A methionine in a loop lies at the heart of this site on Sjögren's syndrome scleroderma autoantigen 1, beside a helix bearing both nonpolar and charged side chains. A 65-residue minibinder meets this surface with its second and third helices.

Target sequence: MSPSEDERSRKMAEALLKGWKMLSETCPVCGSPLFETGGGEVVCAVCGTKVILVESEEQAGIEEQRLALERVMSSLTRILEREMASIGKNNIDEETLSRINSILVALERAASIYRNLARLGRRRR

Starting binder: DPYLPFGYSESEFERFARESGSAKAILRLLRQIENAKSEEGKRNARIVIRALIKELKRRLREARQ

Here is the predicted structure of the unmutated complex.
Amino acid sequence: MSPSEDERSRKMAEALLKGWKMLSETCPVCGSPLFETGGGEVVCAVCGTKVILVESEEQAGIEEQRLALERVMSSLTRILEREMASIGKNNIDEETLSRINSILVALERAASIYRNLARLGRRRR
Amino acid sequence: DPYLPFGYSESEFERFARESGSAKAILRLLRQIENAKSEEGKRNARIVIRALIKELKRRLREARQ
């Protein structure tokens, strides 16, 4: 028995004890069973590789759209923070408030779409 | 006995659950074993249950110190 076999066994057991769900798929790097975390990520407990399981071209397209929305939301959040910093200079003008409102509306719409896409992407077995 | 193919009787598995304090994880794994539909899933279940039993035995030995 090699020491690495014992370490692999321990990591898989720890994943179960954390409440992760064992999957029927295996890690493309080391061949160990994959687990689904409480946050919905698929990982190899042994080597730490994160894996995206796709069932069809539709699911791959949904995942690509989700990633694009994450980038949009990150960008909008940075812009919002910049606008909020300018408010601390004793003057709040209507153009700044209008931009902040537009950013908040866009963020709400992006988050709603993202939530729907996340739901659709979880229809795998 | 549904657990014998994994090298453990049902009563041994229940004892591990009580002594380790890990009943939820064990029950969840048992349900996955009973519901495994593919040979890949059954293979994964065998690997993971052996790993779990080994870890629970280690924890019980450690607790005696």

All structures and binding outcomes here are computed predictions, not laboratory measurements. Each design changes the parent sequence, meaning the best binder so far, and is compared with it.

## Design 1: position 44

Q: What happens when Asn44, in helix 3, changes to Tyr?

A: Predicted affinity decreases sharply. Asn44 touches target Met22 and Pro33 and hydrogen-bonds to the backbone of Leu23, Ser24 and Glu25. The variant has no reliable placement, probably because a bulky ring cannot reproduce the small amide's bonds.

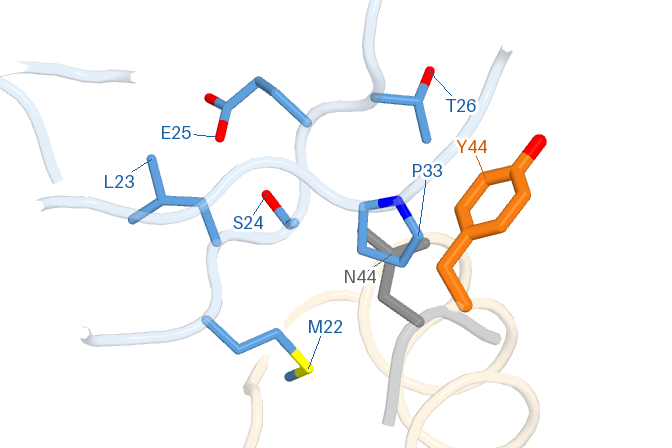
Asn44 (gray) to Tyr (orange), overlaid on the parent pose, with target residues Met22 through Thr26 and Pro33 in blue. In every panel, a dashed line is a polar contact in that particular model; the text counts only contacts that most of the models share.

## Design 2: position 28

Q: How does Arg28 to Tyr, in helix 2, fare?

A: It ranks lower. Arg28 hydrogen-bonds to the backbone of target Leu16 and lies against Gly19. The new binding geometry is uncertain, but tyrosine may lack the flexible reach this bond needs.

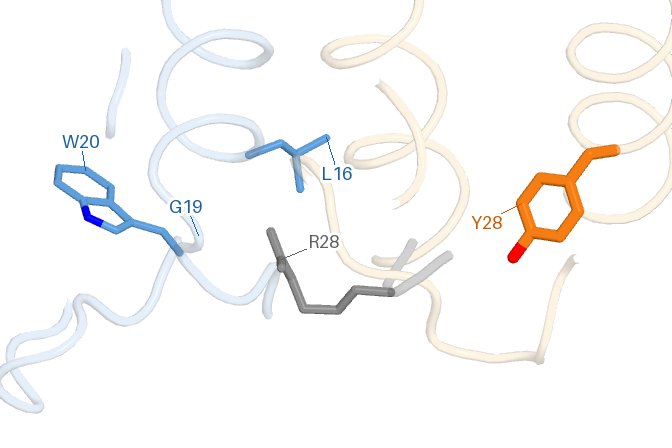
Arg28 to Tyr on the parent pose, with target Leu16, Gly19 and Trp20.

## Design 3: position 45

Q: What does Ala45 to Ile do in helix 3?

A: It is predicted to destabilize the complex. Ala45 rests against target Met22, where a branched side chain may not fit. The variant's own contacts are unresolved.

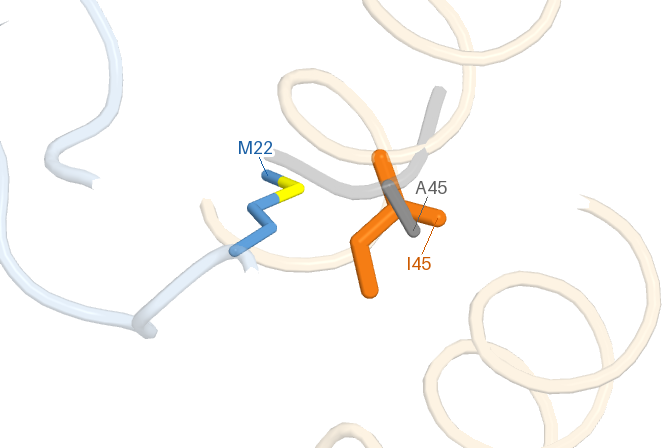
Ala45 to Ile beside target Met22.

## Design 4: position 51

Q: Further along helix 3, what follows from Ala51 to Lys?

A: The design ranks far lower and cannot be placed with confidence. Ala51 nestles against Ser9 and Met12 on the target helix, apparently leaving little room for a long, charged side chain.

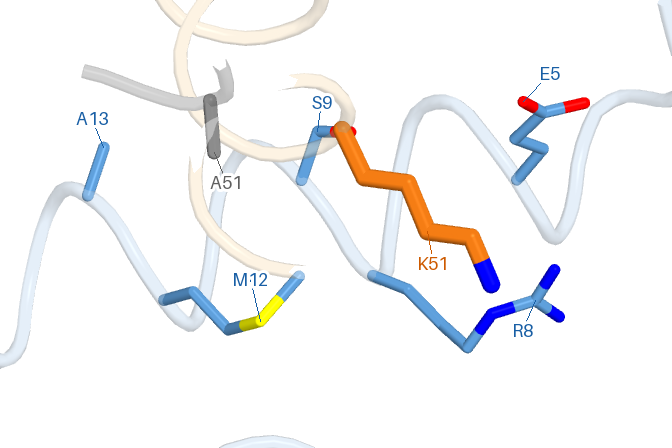
Ala51 to Lys on the parent pose, with target residues including Ser9 and Met12.

## Design 5: position 52

Q: What about the next residue, Leu52 to Tyr?

A: Predicted affinity decreases greatly. Leu52 forms a nonpolar cluster with target Leu16 and Leu17. A larger ring with a polar tip plausibly disrupts it, though no dependable model of the variant complex emerges.

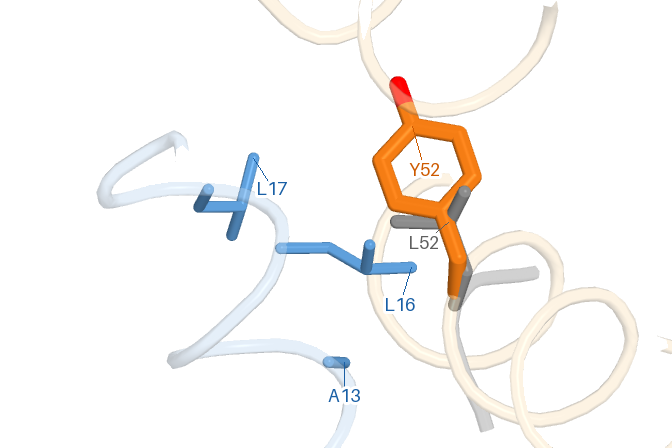
Leu52 to Tyr with target Ala13, Leu16 and Leu17.

## Design 6: position 51

Q: How does Ala51 to Glu compare with the parent sequence?

A: It ranks far lower, with its position on the target unsettled. Since both charges fare badly in alanine's place against target Ser9 and Met12, size or charge burial is a likelier cause than the charge's sign.

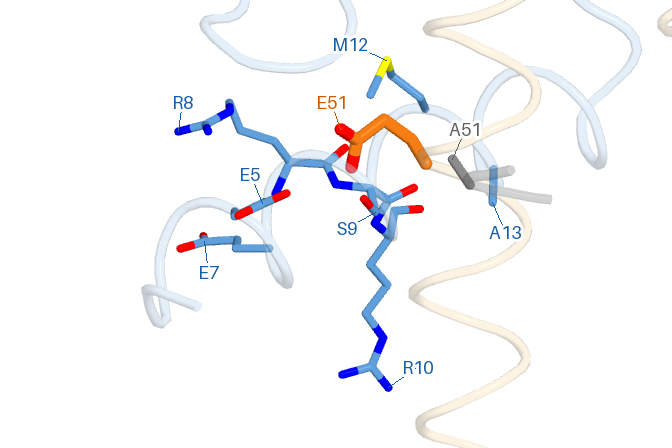
Ala51 to Glu on the parent pose, with target residues including Ser9, Met12 and Ala13.

## Design 7: position 29

Q: What is the effect of Leu29 to Ile, in helix 2?

A: Predicted affinity increases, and this becomes the parent sequence. Both isomers contact target Leu16, so the contacts alone do not explain the gain. Isoleucine's branching may suit that nonpolar surface better.

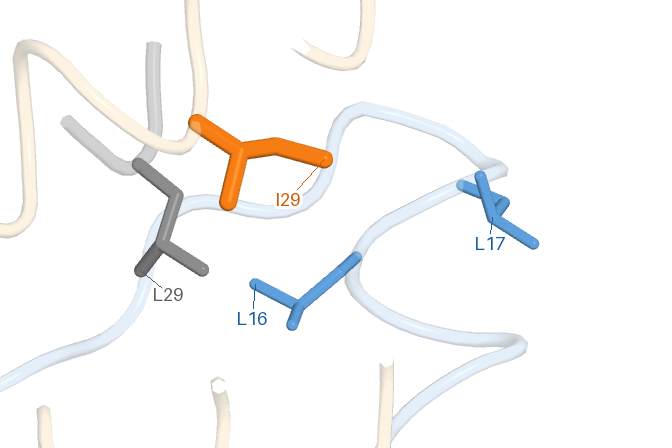
Leu29 to Ile with target Leu16 and Leu17.

## Design 8: positions 22 and 33

Q: What happens when helix 2 takes both Ser22 to Glu and Ile33 to Tyr?

A: The pair is predicted to stabilize the complex, and both are carried forward. Binder Ser22 has no lasting target contact, whereas the longer Glu22 reaches target Leu17, presumably with its methylene groups. Neither residue at position 33 steadily touches the target.

Elsewhere, binder Ala25, Ile29 and Val48 gain contacts with target Leu17, Met22 and Met12, respectively, and binder Glu55 no longer sits near the like-charged target Glu14. Closer packing and less repulsion may explain the gain, but neither change can be credited alone.

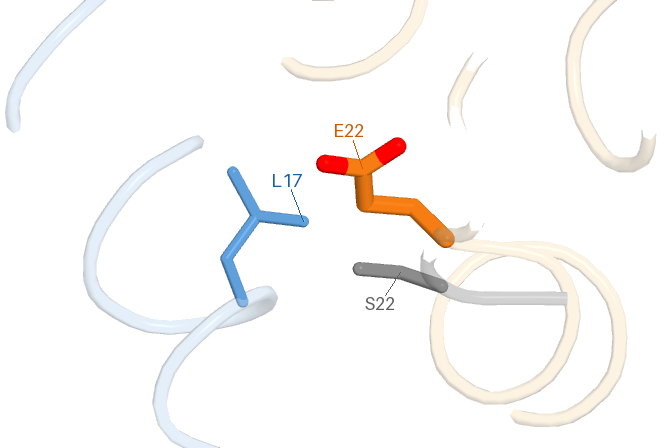
Ser22 to Glu beside target Leu17.

## Design 9: position 40

Q: How does Glu40 to Gln, in helix 3, rank?

A: About the same, so the parent sequence stays. Glu40 grazes target Ser24, while Gln40 leans against Thr26, an exchange that seems to matter little.

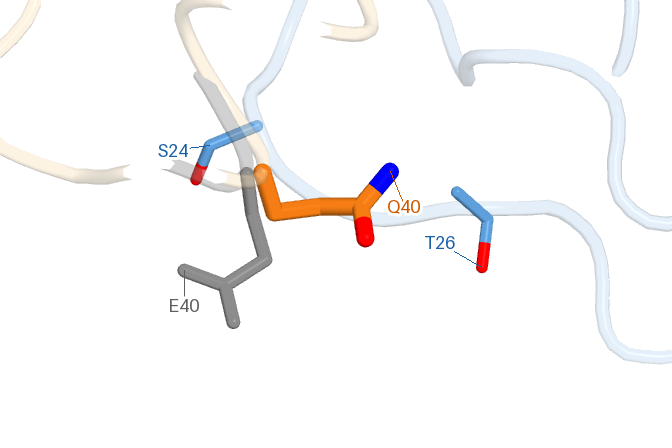
Glu40 to Gln with target Ser24 and Thr26.

## Design 10: position 13

Q: What does Phe13 to Ile do in helix 1?

A: Predicted affinity is essentially unchanged, and the change is not kept. Neither side chain consistently reaches the target.

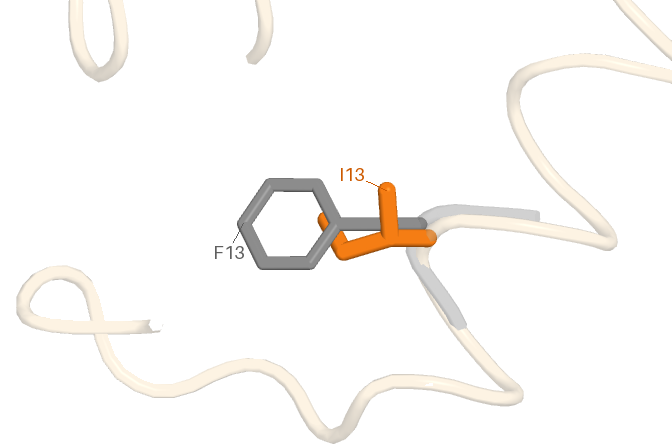
Phe13 to Ile, with no target residue near enough to draw.

## Design 11: position 16

Q: And Phe16 to Val, in the same helix?

A: This design ranks higher and becomes the parent sequence. Neither residue holds a contact with the target, so the interface offers no explanation. An effect on how the binder's own helices fit together is possible.

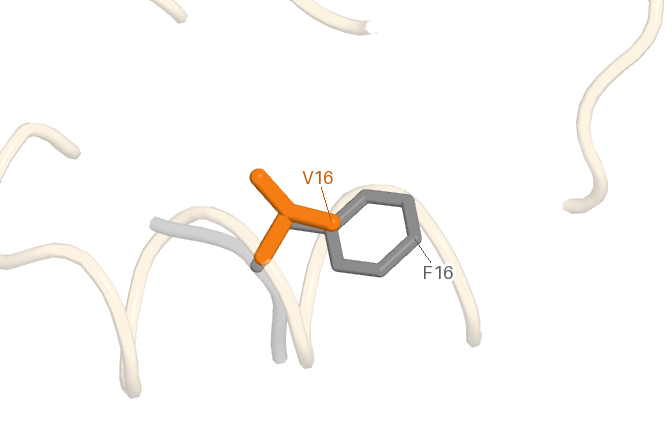
Phe16 to Val, with no target residue within drawing range.

## Design 12: position 51

Q: What results from Ala51 to Pro?

A: It is predicted to destabilize the complex severely, leaving no trustworthy bound arrangement. Proline is compact but lacks the backbone NH that a helix uses for hydrogen bonding, so it may distort helix 3 where alanine meets target Ser9 and Met12.

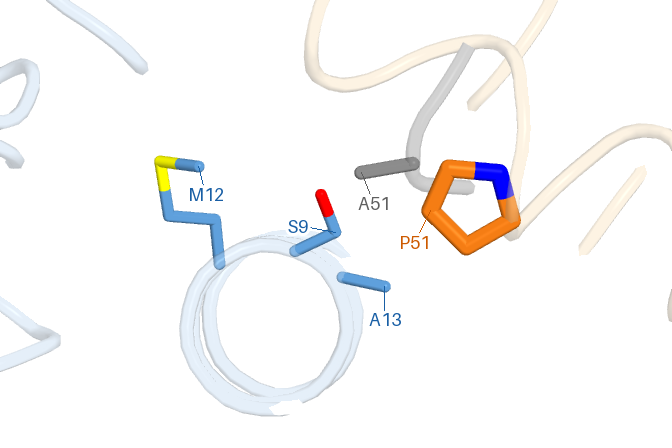
Ala51 to Pro with target Ser9, Met12 and Ala13.

## Design 13: positions 14 and 32

Q: How do Glu14 to Ala, in helix 1, and Gln32 to Arg, in helix 2, fare together?

A: Predicted affinity decreases steeply. Binder position 14 has no regular target partner either way. Gln32 hydrogen-bonds to the backbone of target Met22, whereas Arg32 lies against target Lys21, bringing positive charges together. Binder Val48 also loses target Met12. Arginine is the likelier cause, although the changes are not tested separately.

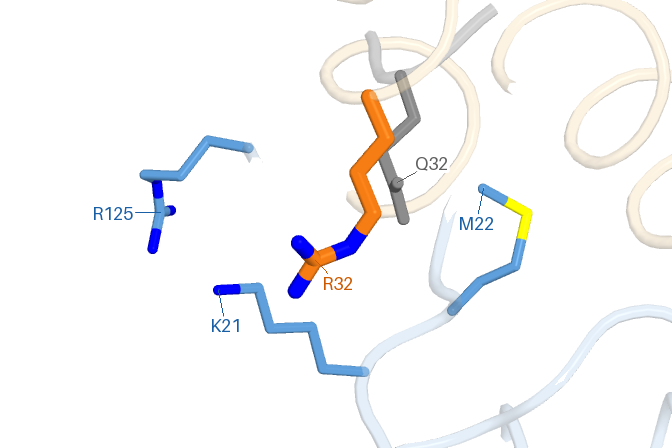
Gln32 to Arg with target Lys21, Met22 and Arg125.

## Design 14: positions 1 and 40

Q: What if Asp1 to Asn, at the binder's N terminus, accompanies Glu40 to Gln?

A: The ranking holds roughly level, and neither change is retained. Position 1 forms no persistent target contact, and Gln40 again trades a glancing touch on target Ser24 for contact with Thr26.

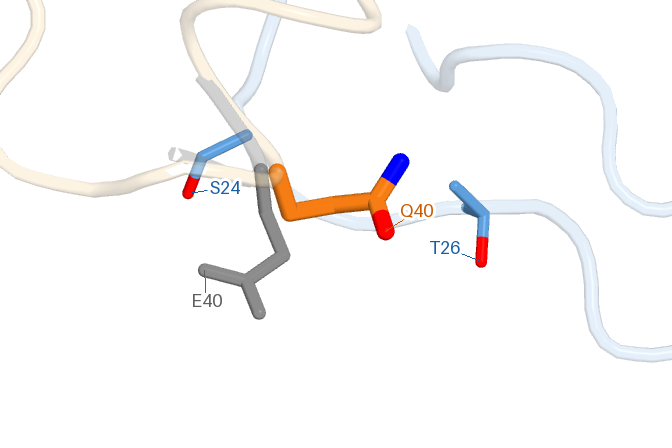
Glu40 to Gln beside target Ser24 and Thr26.

## Design 15: positions 51 and 58

Q: What comes of pairing Ala51 to Met with Arg58 to His in helix 3?

A: The design ranks far lower, and its binding mode is unclear. Replacing Arg58 could ease repulsion with target Arg10, but methionine may crowd target Ser9 and Met12. That fits the other results at position 51, without ruling out a cost from histidine.

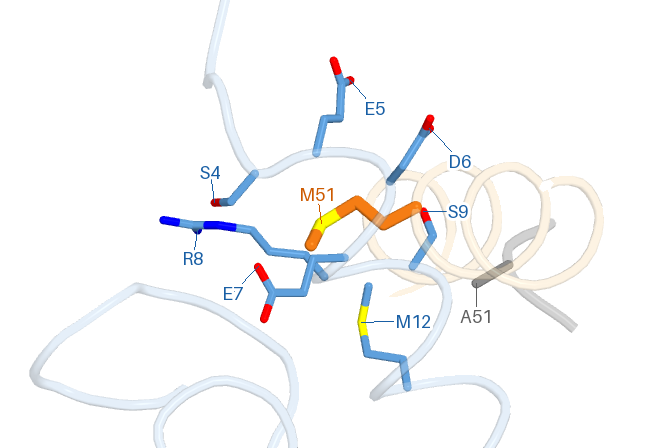
Ala51 to Met on the parent pose, with target residues including Ser9 and Met12.

## Design 16: positions 40 and 44

Q: How does the complex respond to Glu40 to Asp plus Asn44 to His?

A: Predicted affinity decreases markedly. The binder shifts, and neither new residue keeps hold of the target. Losing asparagine's bonds to the backbone of target Leu23 through Glu25 is a plausible cause, as with tyrosine, though Asp40 may contribute.

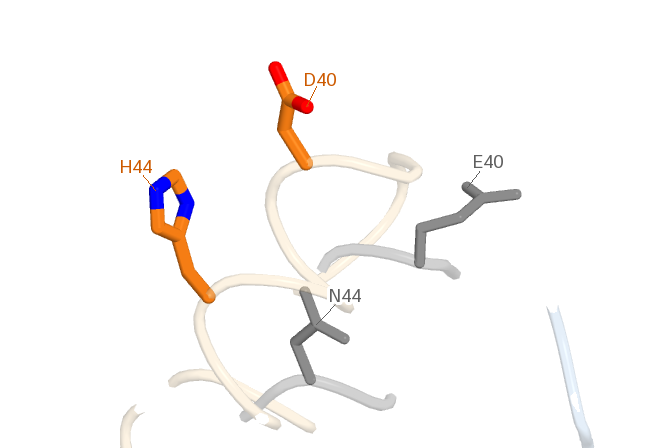
Asn44 to His and Glu40 to Asp, with the parent binder overlaid on the new pose and no target residue near enough to draw.

## Design 17: position 25

Q: Where does Ala25 to Met, in helix 2, rank?

A: It ranks lower. Ala25 only brushes target Leu16 and Leu17, while methionine engages both, and binder Gln32 gains packing against target Met22. However, binder Ile29 and Asn44 lose their contacts with Met22, and binder Val48 loses target Met12. The extra bulk seems to improve local contact at the expense of the wider fit.

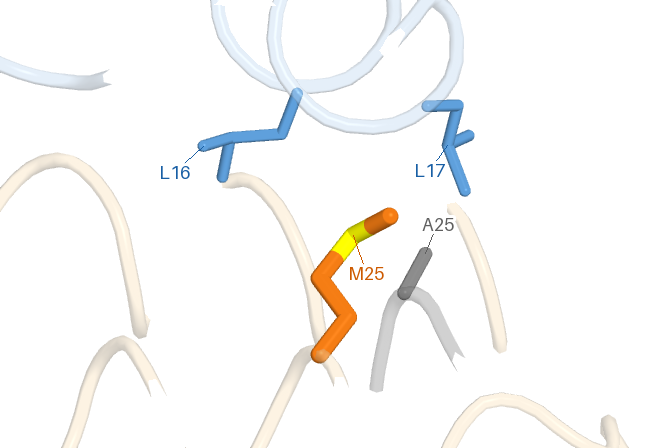
Ala25 to Met with target Leu16 and Leu17.

## What the target favors

Design 11 is the best overall and ranks far higher than the start. It carries Phe16 to Val, Ser22 to Glu, Leu29 to Ile and Ile33 to Tyr.

Final binder: DPYLPFGYSESEFERVARESGEAKAILRILRQYENAKSEEGKRNARIVIRALIKELKRRLREARQ

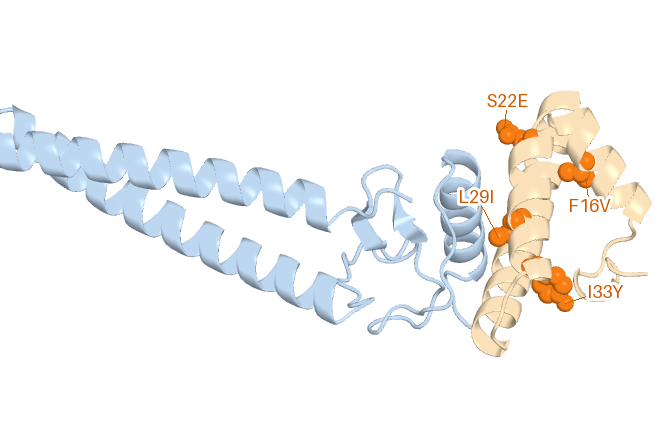
The final complex, with the target pale blue, the binder pale orange and side chains that differ from the start as orange spheres.

The predictions favor an aliphatic core, with binder Ile29, Ile47, Val48, Leu52 and Leu56 covering target Met12, Leu16, Leu17, Met22, Pro33 and Phe35. Alanine is preferred at binder positions 45 and 51, where space appears tight.

Around that core, they favor side chains that hydrogen-bond to the target's loop backbone: Asn44 to Leu23 through Glu25, Gln32 to Met22, and Arg28 to Gly19 in the final model. Binder Lys54 and Glu55 form modelled salt bridges with target Asp6 and Arg10, though no design tests them.

The changes to avoid, on these predictions, are added bulk at binder positions 25, 45 and 51, proline at 51, aromatic rings at 28, 44 and 52, and probably a positive charge beside target Lys21.